# Mutations in a minibinder against a Microgenomates nucleotidyltransferase

The target is a nucleotidyltransferase from the Microgenomates group.

Target sequence: MTYVDRLTELKKALGRLKEAIPEVQNQLEKDGAIQRFEFVFELVWKTLKDYAEDRGRFDGASPKDAFRVAADLGLIDNPLIWFDFLKNRNEATHLYNEQKAEEIFLQIPDFIVSVENLISKISKA

Starting minibinder: NEEDLNSPEGKAERKRLLKEIRKLLRRYFKKAGLPPEEIKKEVRKYVRKARTRSLPQLRVLIEFLRAHQ

Co-folded model of the target and the binder:
């Protein structure tokens, strides 16, 4: 799959996440939004991996490697914010508790803005 | 200049936005049923992270929190 194909899927998934956020009114809907965050996160780092590989710039295997290369390529300004998103994604896949779900939900607005900026950077590259 | 984070205008605007975020977060966690000690702790944690955000990002966070009061 080319990074362009994955970027297309990323845009769709981001749209679905953005649609869900204002509609969240209960725990079930919050859990659903968190699952959409997880899926968008997966598409982000895979898009960056595919982008970097296409340019001969990726020799790693992890989301952190993808974010470091993306920073080197000028696609993201601060990889530390993306490491925070990674922490939240990893916590979303572990044992559930309500306080952790709140933490993850509250960071989604920052995540959406960061993904939008990334898509813009990739599209202009 | 508001976009200049080191200018008086930028610092004043940042203070206003962070004050509003603090208020909205307290309401959010109170509605969620957290006891007062936990509310104070969680609000402090999220405001600390918010201090590193741009003014447009802080405005987006405010809109988000208002939608979930």
């Amino acid at each position: 799959m080319t990074y362009v194909d994955r970027l297309t899927e990323l845009k769709k998934a981001l749209g679905r996440l953005k649609e869900a956020i204002p509609e969240v009114q209960n725990q079930l809907e919050k859990d659903g939004a968190i699952q959409r965050f997880e899926f968008v996160f997966e598409l982000v780092w895979k898009t960056l991996k595919d982008y970097a590989e296409d340019r001969g710039r990726f020799d790693g295997a992890s989301p952190k490697d993808a974010f470091r290369v993306a920073a080197d390529l000028g696609l993201i300004d601060n990889p530390l914010i993306w490491f925070d998103f990674l922490k939240n994604r990893n916590e979303a896949t572990h044992l559930y508790n309500e306080q952790k779900a709140e933490e993850i939900f509250l960071q989604i607005p920052d995540f959406i803005v960061s993904v939008e900026n990334l898509i813009s950077k990739i599209s202009k590259a | 200049n508001e976009e200049d984070l080191n200018s008086p205008e930028g610092k004043a605007e940042r203070k206003r936005l962070l004050k509003e975020i603090r208020k909205l977060l307290r309401r959010y966690f109170k509605k969620a049923g957290l006891p007062p000690e936990e509310i104070k702790k969680e609000v402090r944690k999220y405001v600390r992270k918010a201090r590193t955000r741009s003014l447009p990002q802080l405005r987006v966070l405010i809109e988000f929190l208002r939608a979930h009061q």

Every structure and outcome here reflects a computational prediction of the interface, not a laboratory measurement.

## H68K

Grafting H68K onto the starting design, which serves as the first template, is predicted to loosen its grip on the target sharply. Binder His68, in helix 3, hydrogen-bonds to the backbone of target Ile21 and rests against that residue, Val24 and Phe105. With lysine, the complex cannot be modelled reliably. A flexible, charged chain is probably a poor substitute for a compact ring in these nonpolar surroundings.

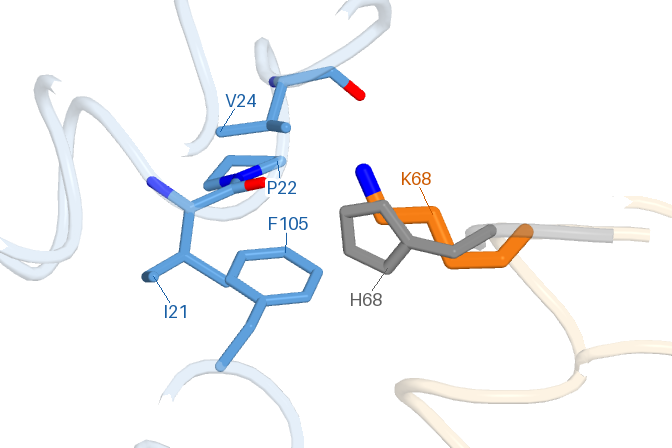
H68K overlaid on the template's pose near target Ile21, Val24 and Phe105, with the old side chain gray, the new one orange and target residues blue. The close-ups each come from a single predicted structure, whose polar contacts are dashed; the text counts only contacts that most of the models share.

## R53Y

For the R53Y candidate, the predicted strength of binding shrinks. Binder Arg53 sits in a loop, where it lies against target Asp110 and forms a salt bridge with it. Tyrosine cannot supply the positive charge, which may be part of why this candidate finds no dependable placement on the target.

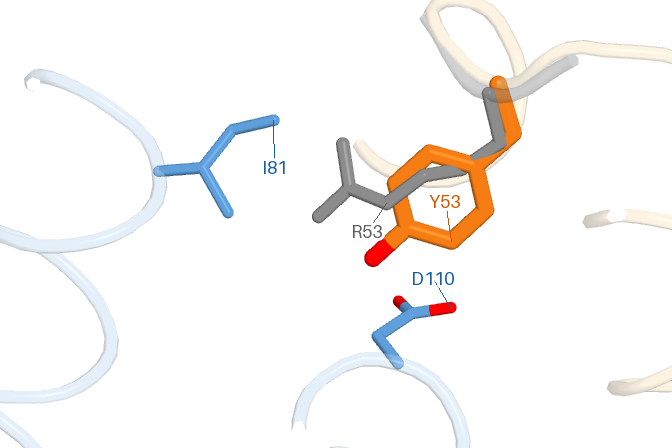
R53Y overlaid on the template's pose, with target Ile81 and Asp110.

## Y46F

In this binder, Y46F makes little difference to predicted binding. Binder Tyr46, in helix 2, touches target Glu103 and Leu106 and hydrogen-bonds to the Glu103 backbone. Phenylalanine keeps only the Leu106 contact, while binder Glu42 comes to rest against target Glu103. The hydroxyl appears dispensable, but removing it brings no gain, so the template keeps tyrosine.

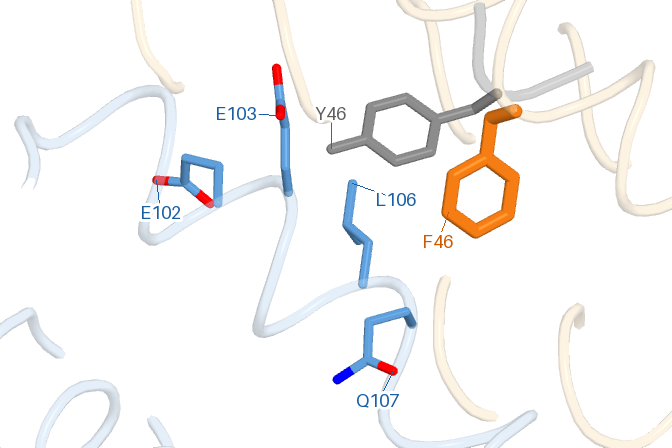
Y46F with target Glu102, Glu103, Leu106 and Gln107.

## E42L and H68L

Adding E42L and H68L together to the template weakens its modelled hold on the target. Binder Glu42, in helix 2, hydrogen-bonds to target Gln99 and lies near the similarly charged Glu103. Leucine removes that charge, but neither new leucine could make the hydrogen bond of the residue it replaces. The candidate yields no trustworthy arrangement, and the loss cannot be assigned to either mutation alone.

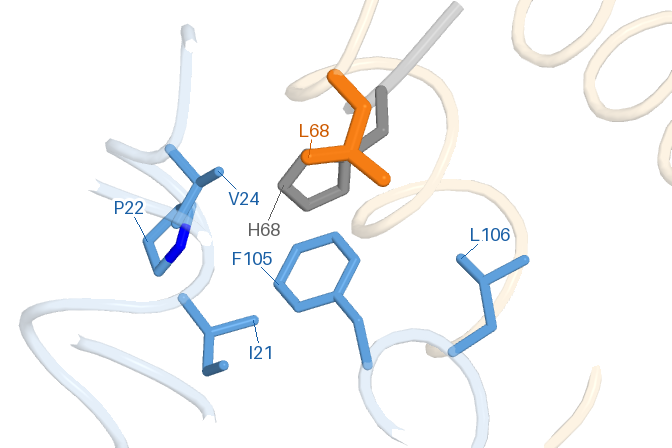
H68L, one of the two mutations, with target Ile21, Val24 and Phe105.

## Q57V

For the Q57V candidate, the computed strength of binding grows substantially. Binder Gln57, in helix 3, only grazes target Val113, and valine brushes both Val113 and Asp110. More changes elsewhere: binder Arg53 gains a contact with target Ile81 and a hydrogen bond to Ser114, and binder Glu42 settles against target Glu103.

Valine's own light contacts hardly explain so large a gain. A compact nonpolar side chain may suit the neighboring target valine while letting the binder's loop seat more closely. This candidate becomes the template.

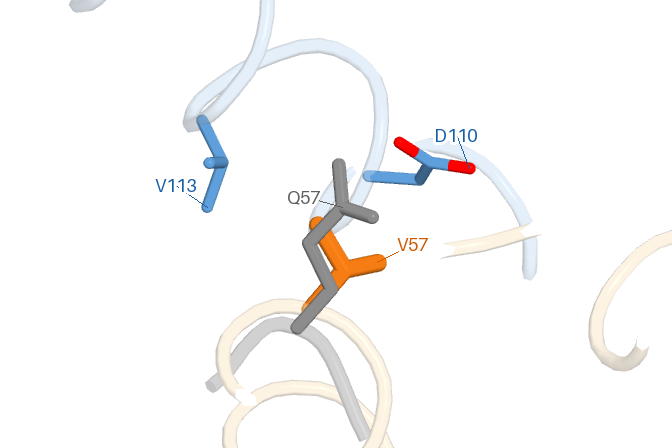
Q57V with target Asp110 and Val113.

## H68Q

In this binder, H68Q greatly reduces predicted binding. The template's His68 still hydrogen-bonds to the backbone of target Ile21 and touches Ile21 and Phe105, whereas the glutamine candidate cannot be placed with confidence. Glutamine is neutral and can form hydrogen bonds, so those properties seem insufficient. Taken with the lysine result, this suggests that histidine's flat ring matters.

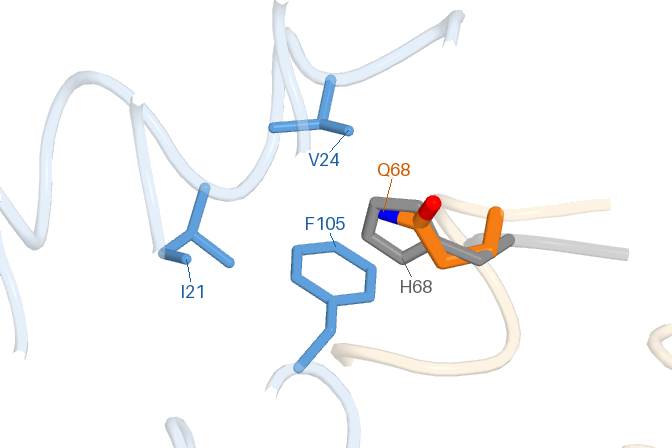
H68Q with target Ile21, Val24 and Phe105.

## Y28R

Grafting Y28R onto the template is expected to loosen its grip considerably. Binder Tyr28, in helix 1, hydrogen-bonds to target Lys30 and Glu102 and lies against Glu102 and Leu106. Arginine keeps the Leu106 contact and forms a salt bridge with Glu102, but brings a positive charge near Lys30. Binder Glu42 also loses its packing against target Glu103. In this template, the new salt bridge apparently fails to make up for the lost hydrogen bonds and the repulsion.

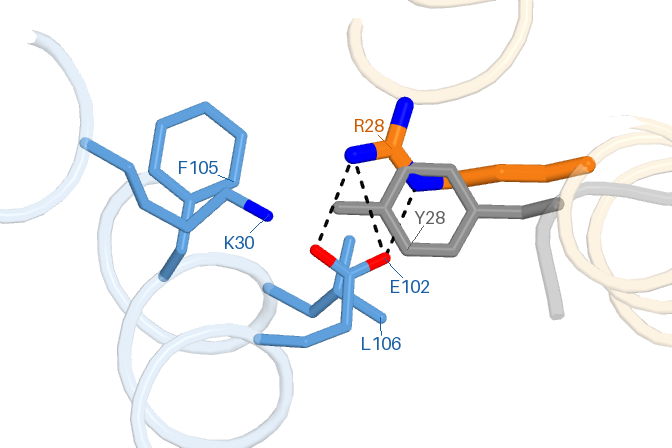
Y28R with target Lys30, Glu102, Phe105 and Leu106.

## E42Q

For the E42Q candidate, the predicted strength of binding falls steeply. Binder Glu42 rests against target Glu103 despite their like charges, so a neutral amide might seem a natural replacement. Yet Gln42 makes no lasting contact with the target, and the binder shifts position. The contacts do not explain the loss, but removing an apparent repulsion evidently need not help.

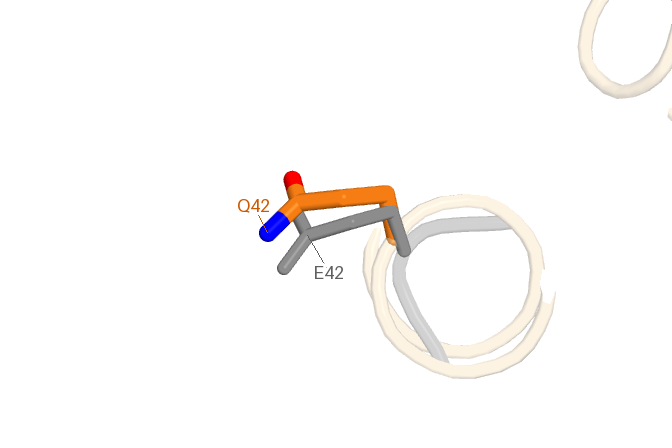
E42Q with the old binder overlaid on the new pose, where no target residue is near enough to be drawn.

## F29Y

In this binder, F29Y leaves modelled binding essentially unaltered. Binder Phe29, in helix 1, leans on target Leu106, and tyrosine does the same, although binder Glu42 no longer rests against target Glu103. The shared ring seems to do the work, and the added hydroxyl finds no partner on the target. The template keeps phenylalanine.

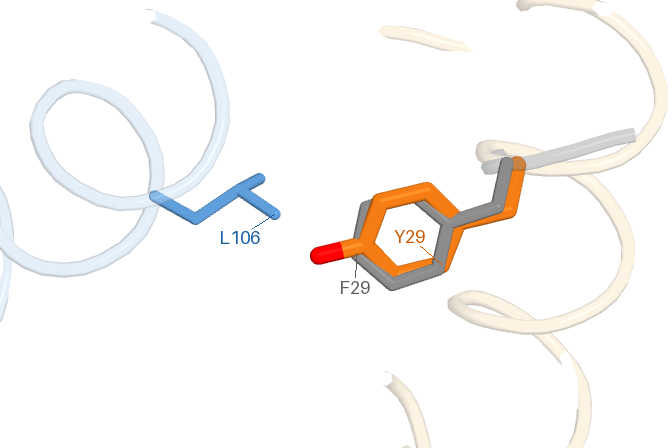
F29Y with target Leu106.

## P56R

Introducing P56R into the template improves its predicted grip on the target. Binder Pro56, in helix 3, makes no consistent contact. Arginine lies along target Val113, forms a salt bridge with Glu116 and hydrogen-bonds to Asn117. Its long chain plausibly suits this spot by covering nonpolar surface while delivering a charged tip to the polar residues beyond.

Nearby, binder Val57 now sits firmly against target Val113, and binder Val60 reaches target Pro109. Binder Tyr28 loses its hydrogen bond to target Lys30, and binder Glu42 its packing with target Glu103. This candidate becomes the template.

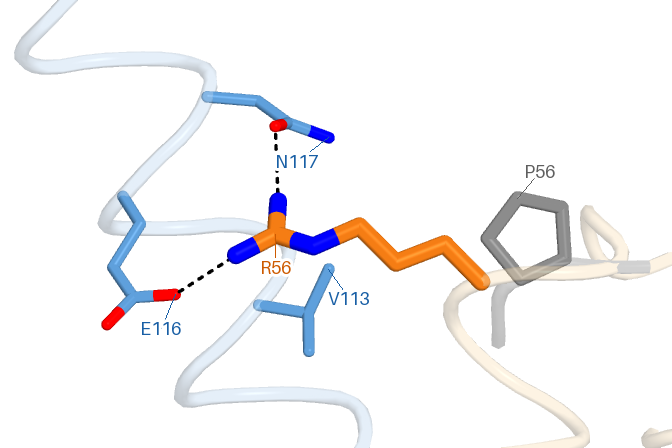
P56R with target Val113, Glu116 and Asn117.

## L65I

For the L65I candidate, the computed strength of binding stays about level. Binder position 65, in helix 3, only skims target Leu106 with either isomer. Elsewhere, binder Tyr28 regains its bond to target Lys30, and binder Leu34 and Glu38 reach target Gln99. These additions bring no net advantage, and the mutation is not retained.

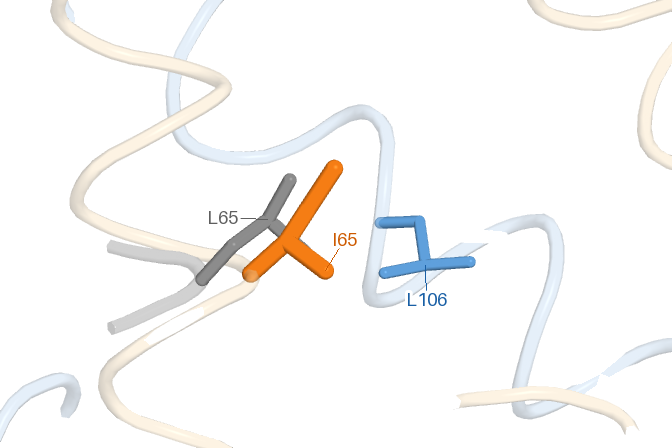
L65I with target Leu106.

## Y46W and F64Y

In this binder, Y46W and F64Y together sharply reduce predicted binding. The template's Tyr46 touches target Leu106 and now hydrogen-bonds to that residue's backbone. Tryptophan loses the bond but spreads across target Glu103, Leu106 and Gln107. Binder Phe64, in helix 3, nestles among target Ile21, Phe105, Leu106 and Pro109, and tyrosine keeps these contacts while adding a hydrogen bond to the Phe105 backbone.

A wider set of contacts thus accompanies a poorer outcome. Crowding by tryptophan or burial of a hydroxyl in a nonpolar pocket could be responsible, but the two cannot be separated here.

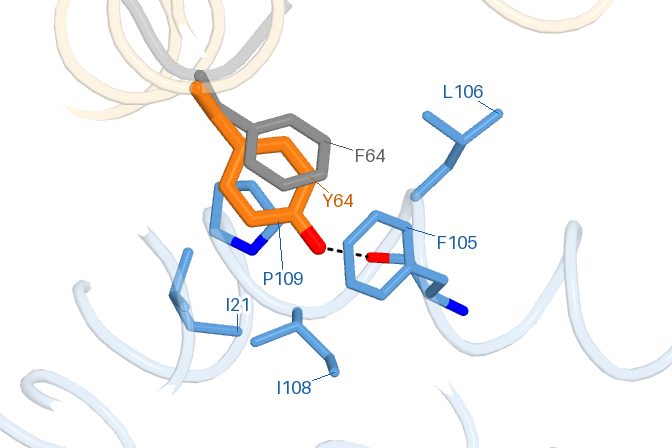
F64Y, one of the two mutations, with target Ile21, Phe105, Leu106 and Pro109.

## Y28R with Arg56 present

Grafting Y28R onto the current template leaves its predicted grip about unchanged. As before, binder Arg28 pairs with target Glu102, touches Leu106 and sits near the positive Lys30. Binder Lys49 gains a contact with target Gln107, while binder Val60 loses one with target Pro109.

The same mutation was costly earlier. This template's Tyr28 already lacks the bond to target Lys30 and may have less to lose, or binder Arg56 may steady the complex. The effect depends on context, and tyrosine stays.

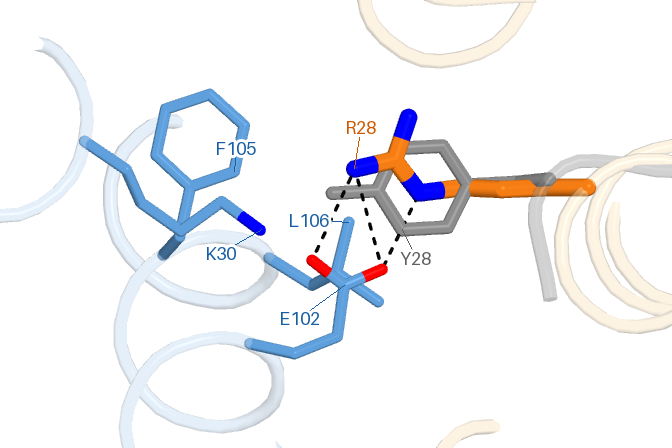
Y28R in the Arg56 template, with target Lys30, Glu102, Phe105 and Leu106.

## L34N

For the L34N candidate, the modelled strength of binding persists. Neither side chain at this binder loop position engages the target consistently. Binder Tyr46 and Lys49 gain contacts with target Glu103, while binder Glu42 moves away from it. The hydrogen bonds from binder Tyr46 to target Leu106 and from binder Arg53 to target Ser114 disappear. These exchanges appear to matter little overall, and the template is unchanged.

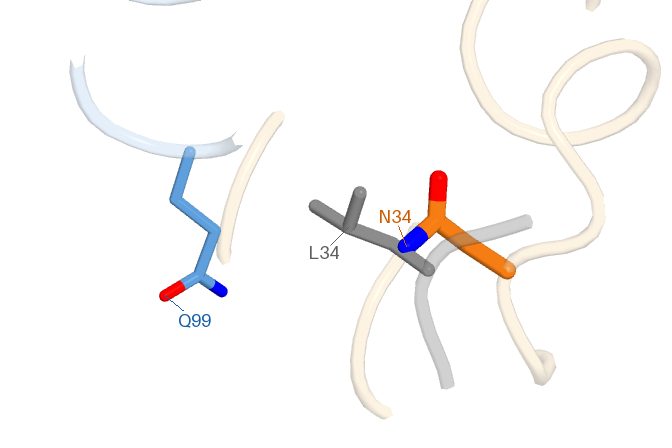
L34N with target Gln99.

## R53K

In this binder, R53K markedly reduces predicted binding. Lysine preserves the contact and salt bridge with target Asp110, but loses arginine's packing against Ile81 and its hydrogen bond to Ser114. Binder Tyr46 also loses its bond to the target backbone, and binder Ala67 gains a contact with target Pro22.

Charge alone is apparently not enough. Both hydrogen bonds vanished without penalty in L34N, which points instead to arginine's broad guanidinium group and its reach toward target Ile81.

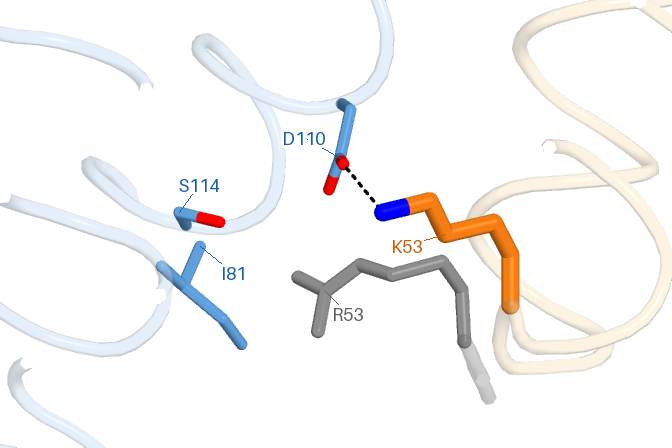
R53K with target Ile81, Asp110 and Ser114.

## N1S and L61F

Grafting N1S and L61F onto the template tightens its predicted grip. The binder's first residue stays clear of the target as either asparagine or serine. At binder position 61, in helix 3, phenylalanine takes over leucine's contact with target Pro109. As in L34N, binder Glu42 leaves target Glu103, and binder Tyr46 and Arg53 lose their hydrogen bonds.

Aromatic rings often stack well against proline, which offers a possible explanation, but no new contact appears and neither mutation is tested alone. Both pass into the new template.

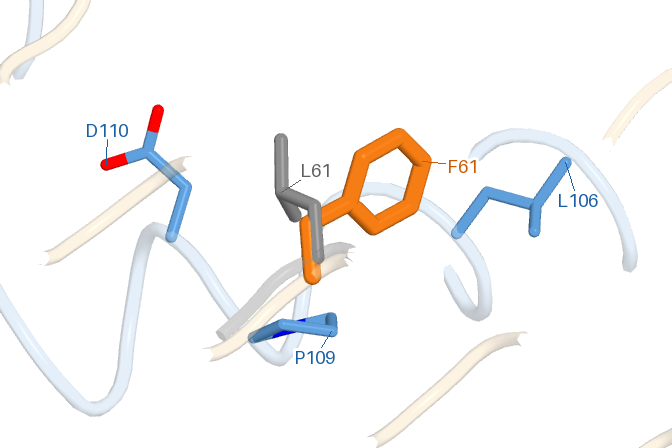
L61F, one of the two mutations, with target Leu106, Pro109 and Asp110.

## R56E

For the R56E candidate, the expected strength of binding shrinks. Glutamate still touches target Val113, but the salt bridge with Glu116 gives way to a meeting of negative charges, and the hydrogen bond to Asn117 is lost. Nonpolar contact alone seems unable to preserve what arginine contributes, so the template keeps Arg56.

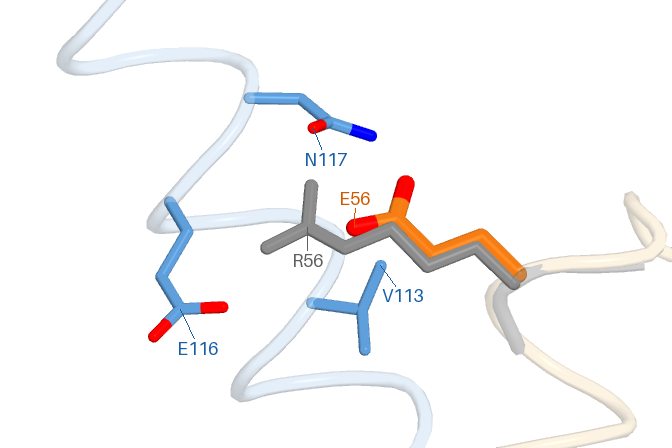
R56E with target Val113, Glu116 and Asn117.

## R53D

In this binder, R53D severely reduces computed binding. Binder Arg53 spans target Ile81 and Asp110 and pairs with the latter's charge, whereas the aspartate candidate has no reliable bound arrangement. Aspartate is probably too short to reach Ile81 and would be repelled by Asp110. Together with tyrosine and lysine, it suggests that this position needs arginine's shape as well as its charge.

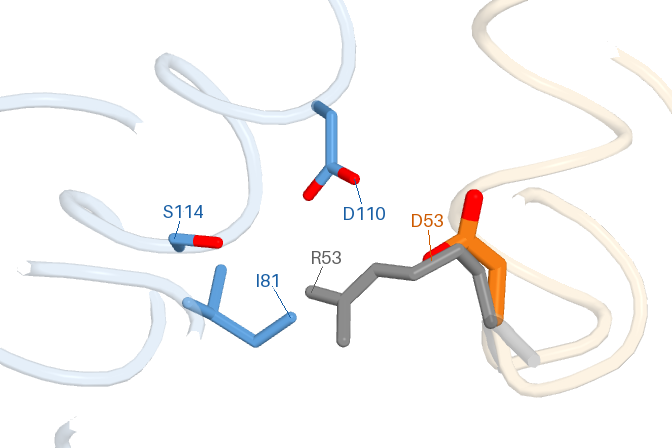
R53D overlaid on the template's pose, with target Ile81, Asp110 and Ser114.

## R56F

Placing R56F in the template is predicted to loosen its grip drastically, and no convincing complex emerges. Phenylalanine might cover target Val113, but it cannot reproduce arginine's salt bridge to Glu116 or hydrogen bond to Asn117. It fares worse than glutamate, perhaps because a rigid, bulky ring fits poorly at this polar edge. The mutation is set aside.

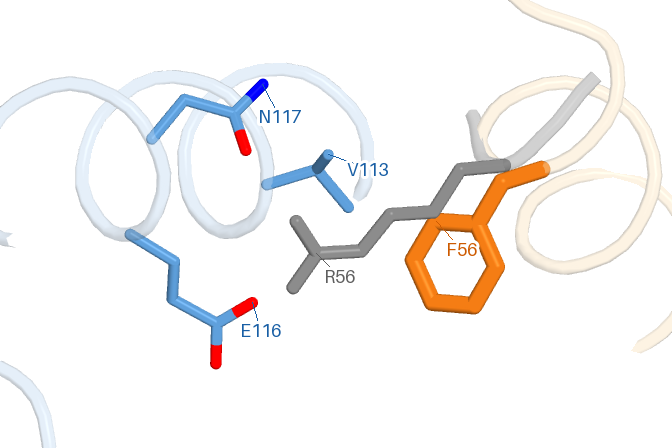
R56F with target Val113, Glu116 and Asn117.

## The final design

The best design carries N1S, P56R, Q57V and L61F. It is predicted to bind far better than the starting design, and its interface is modelled with confidence.

Final minibinder: SEEDLNSPEGKAERKRLLKEIRKLLRRYFKKAGLPPEEIKKEVRKYVRKARTRSLRVLRVFIEFLRAHQ

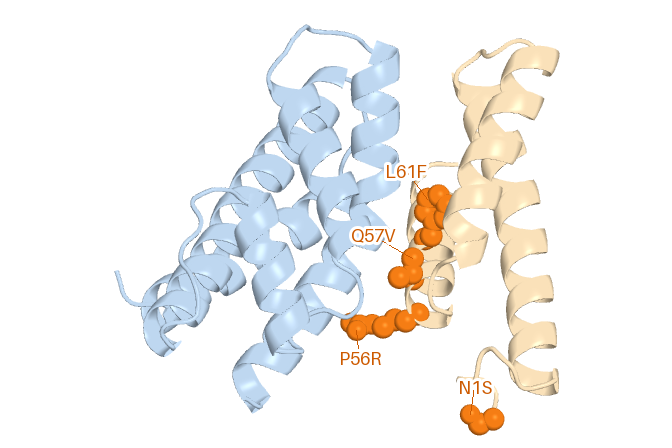
The final complex, with the target pale blue, the binder pale orange and the side chains that differ from the start as orange spheres.

## What this target wants from a binder

The predictions favor a nonpolar core flanked by specific polar contacts. Binder Phe64 sits among target Ile21, Phe105, Leu106 and Pro109, while binder Val57, Val60 and Phe61 extend the cover over target Pro109 and Val113. Compact valine is much preferred to glutamine at binder position 57. The rings of binder Tyr28, Phe29 and Tyr46 gather around target Leu106, and a hydroxyl seems optional at the last two.

Around this core, the predictions favor arginine at binder position 53, for target Asp110 and Ile81, and at position 56, for target Val113, Glu116 and Asn117. Histidine is favored at binder position 68, where it combines ring contacts with a hydrogen bond to the target Ile21 backbone. Binder Tyr28 bonds to target Glu102, and binder Lys45 pairs with target Glu103.

The predictions argue against replacing either arginine, even with lysine at position 53, and against exchanging binder His68 for a flexible polar chain. They also disfavor E42Q and the combination of Y46W with F64Y, and Y28R is at best neutral. An extra contact, a conserved charge or a relieved repulsion does not by itself ensure better predicted binding.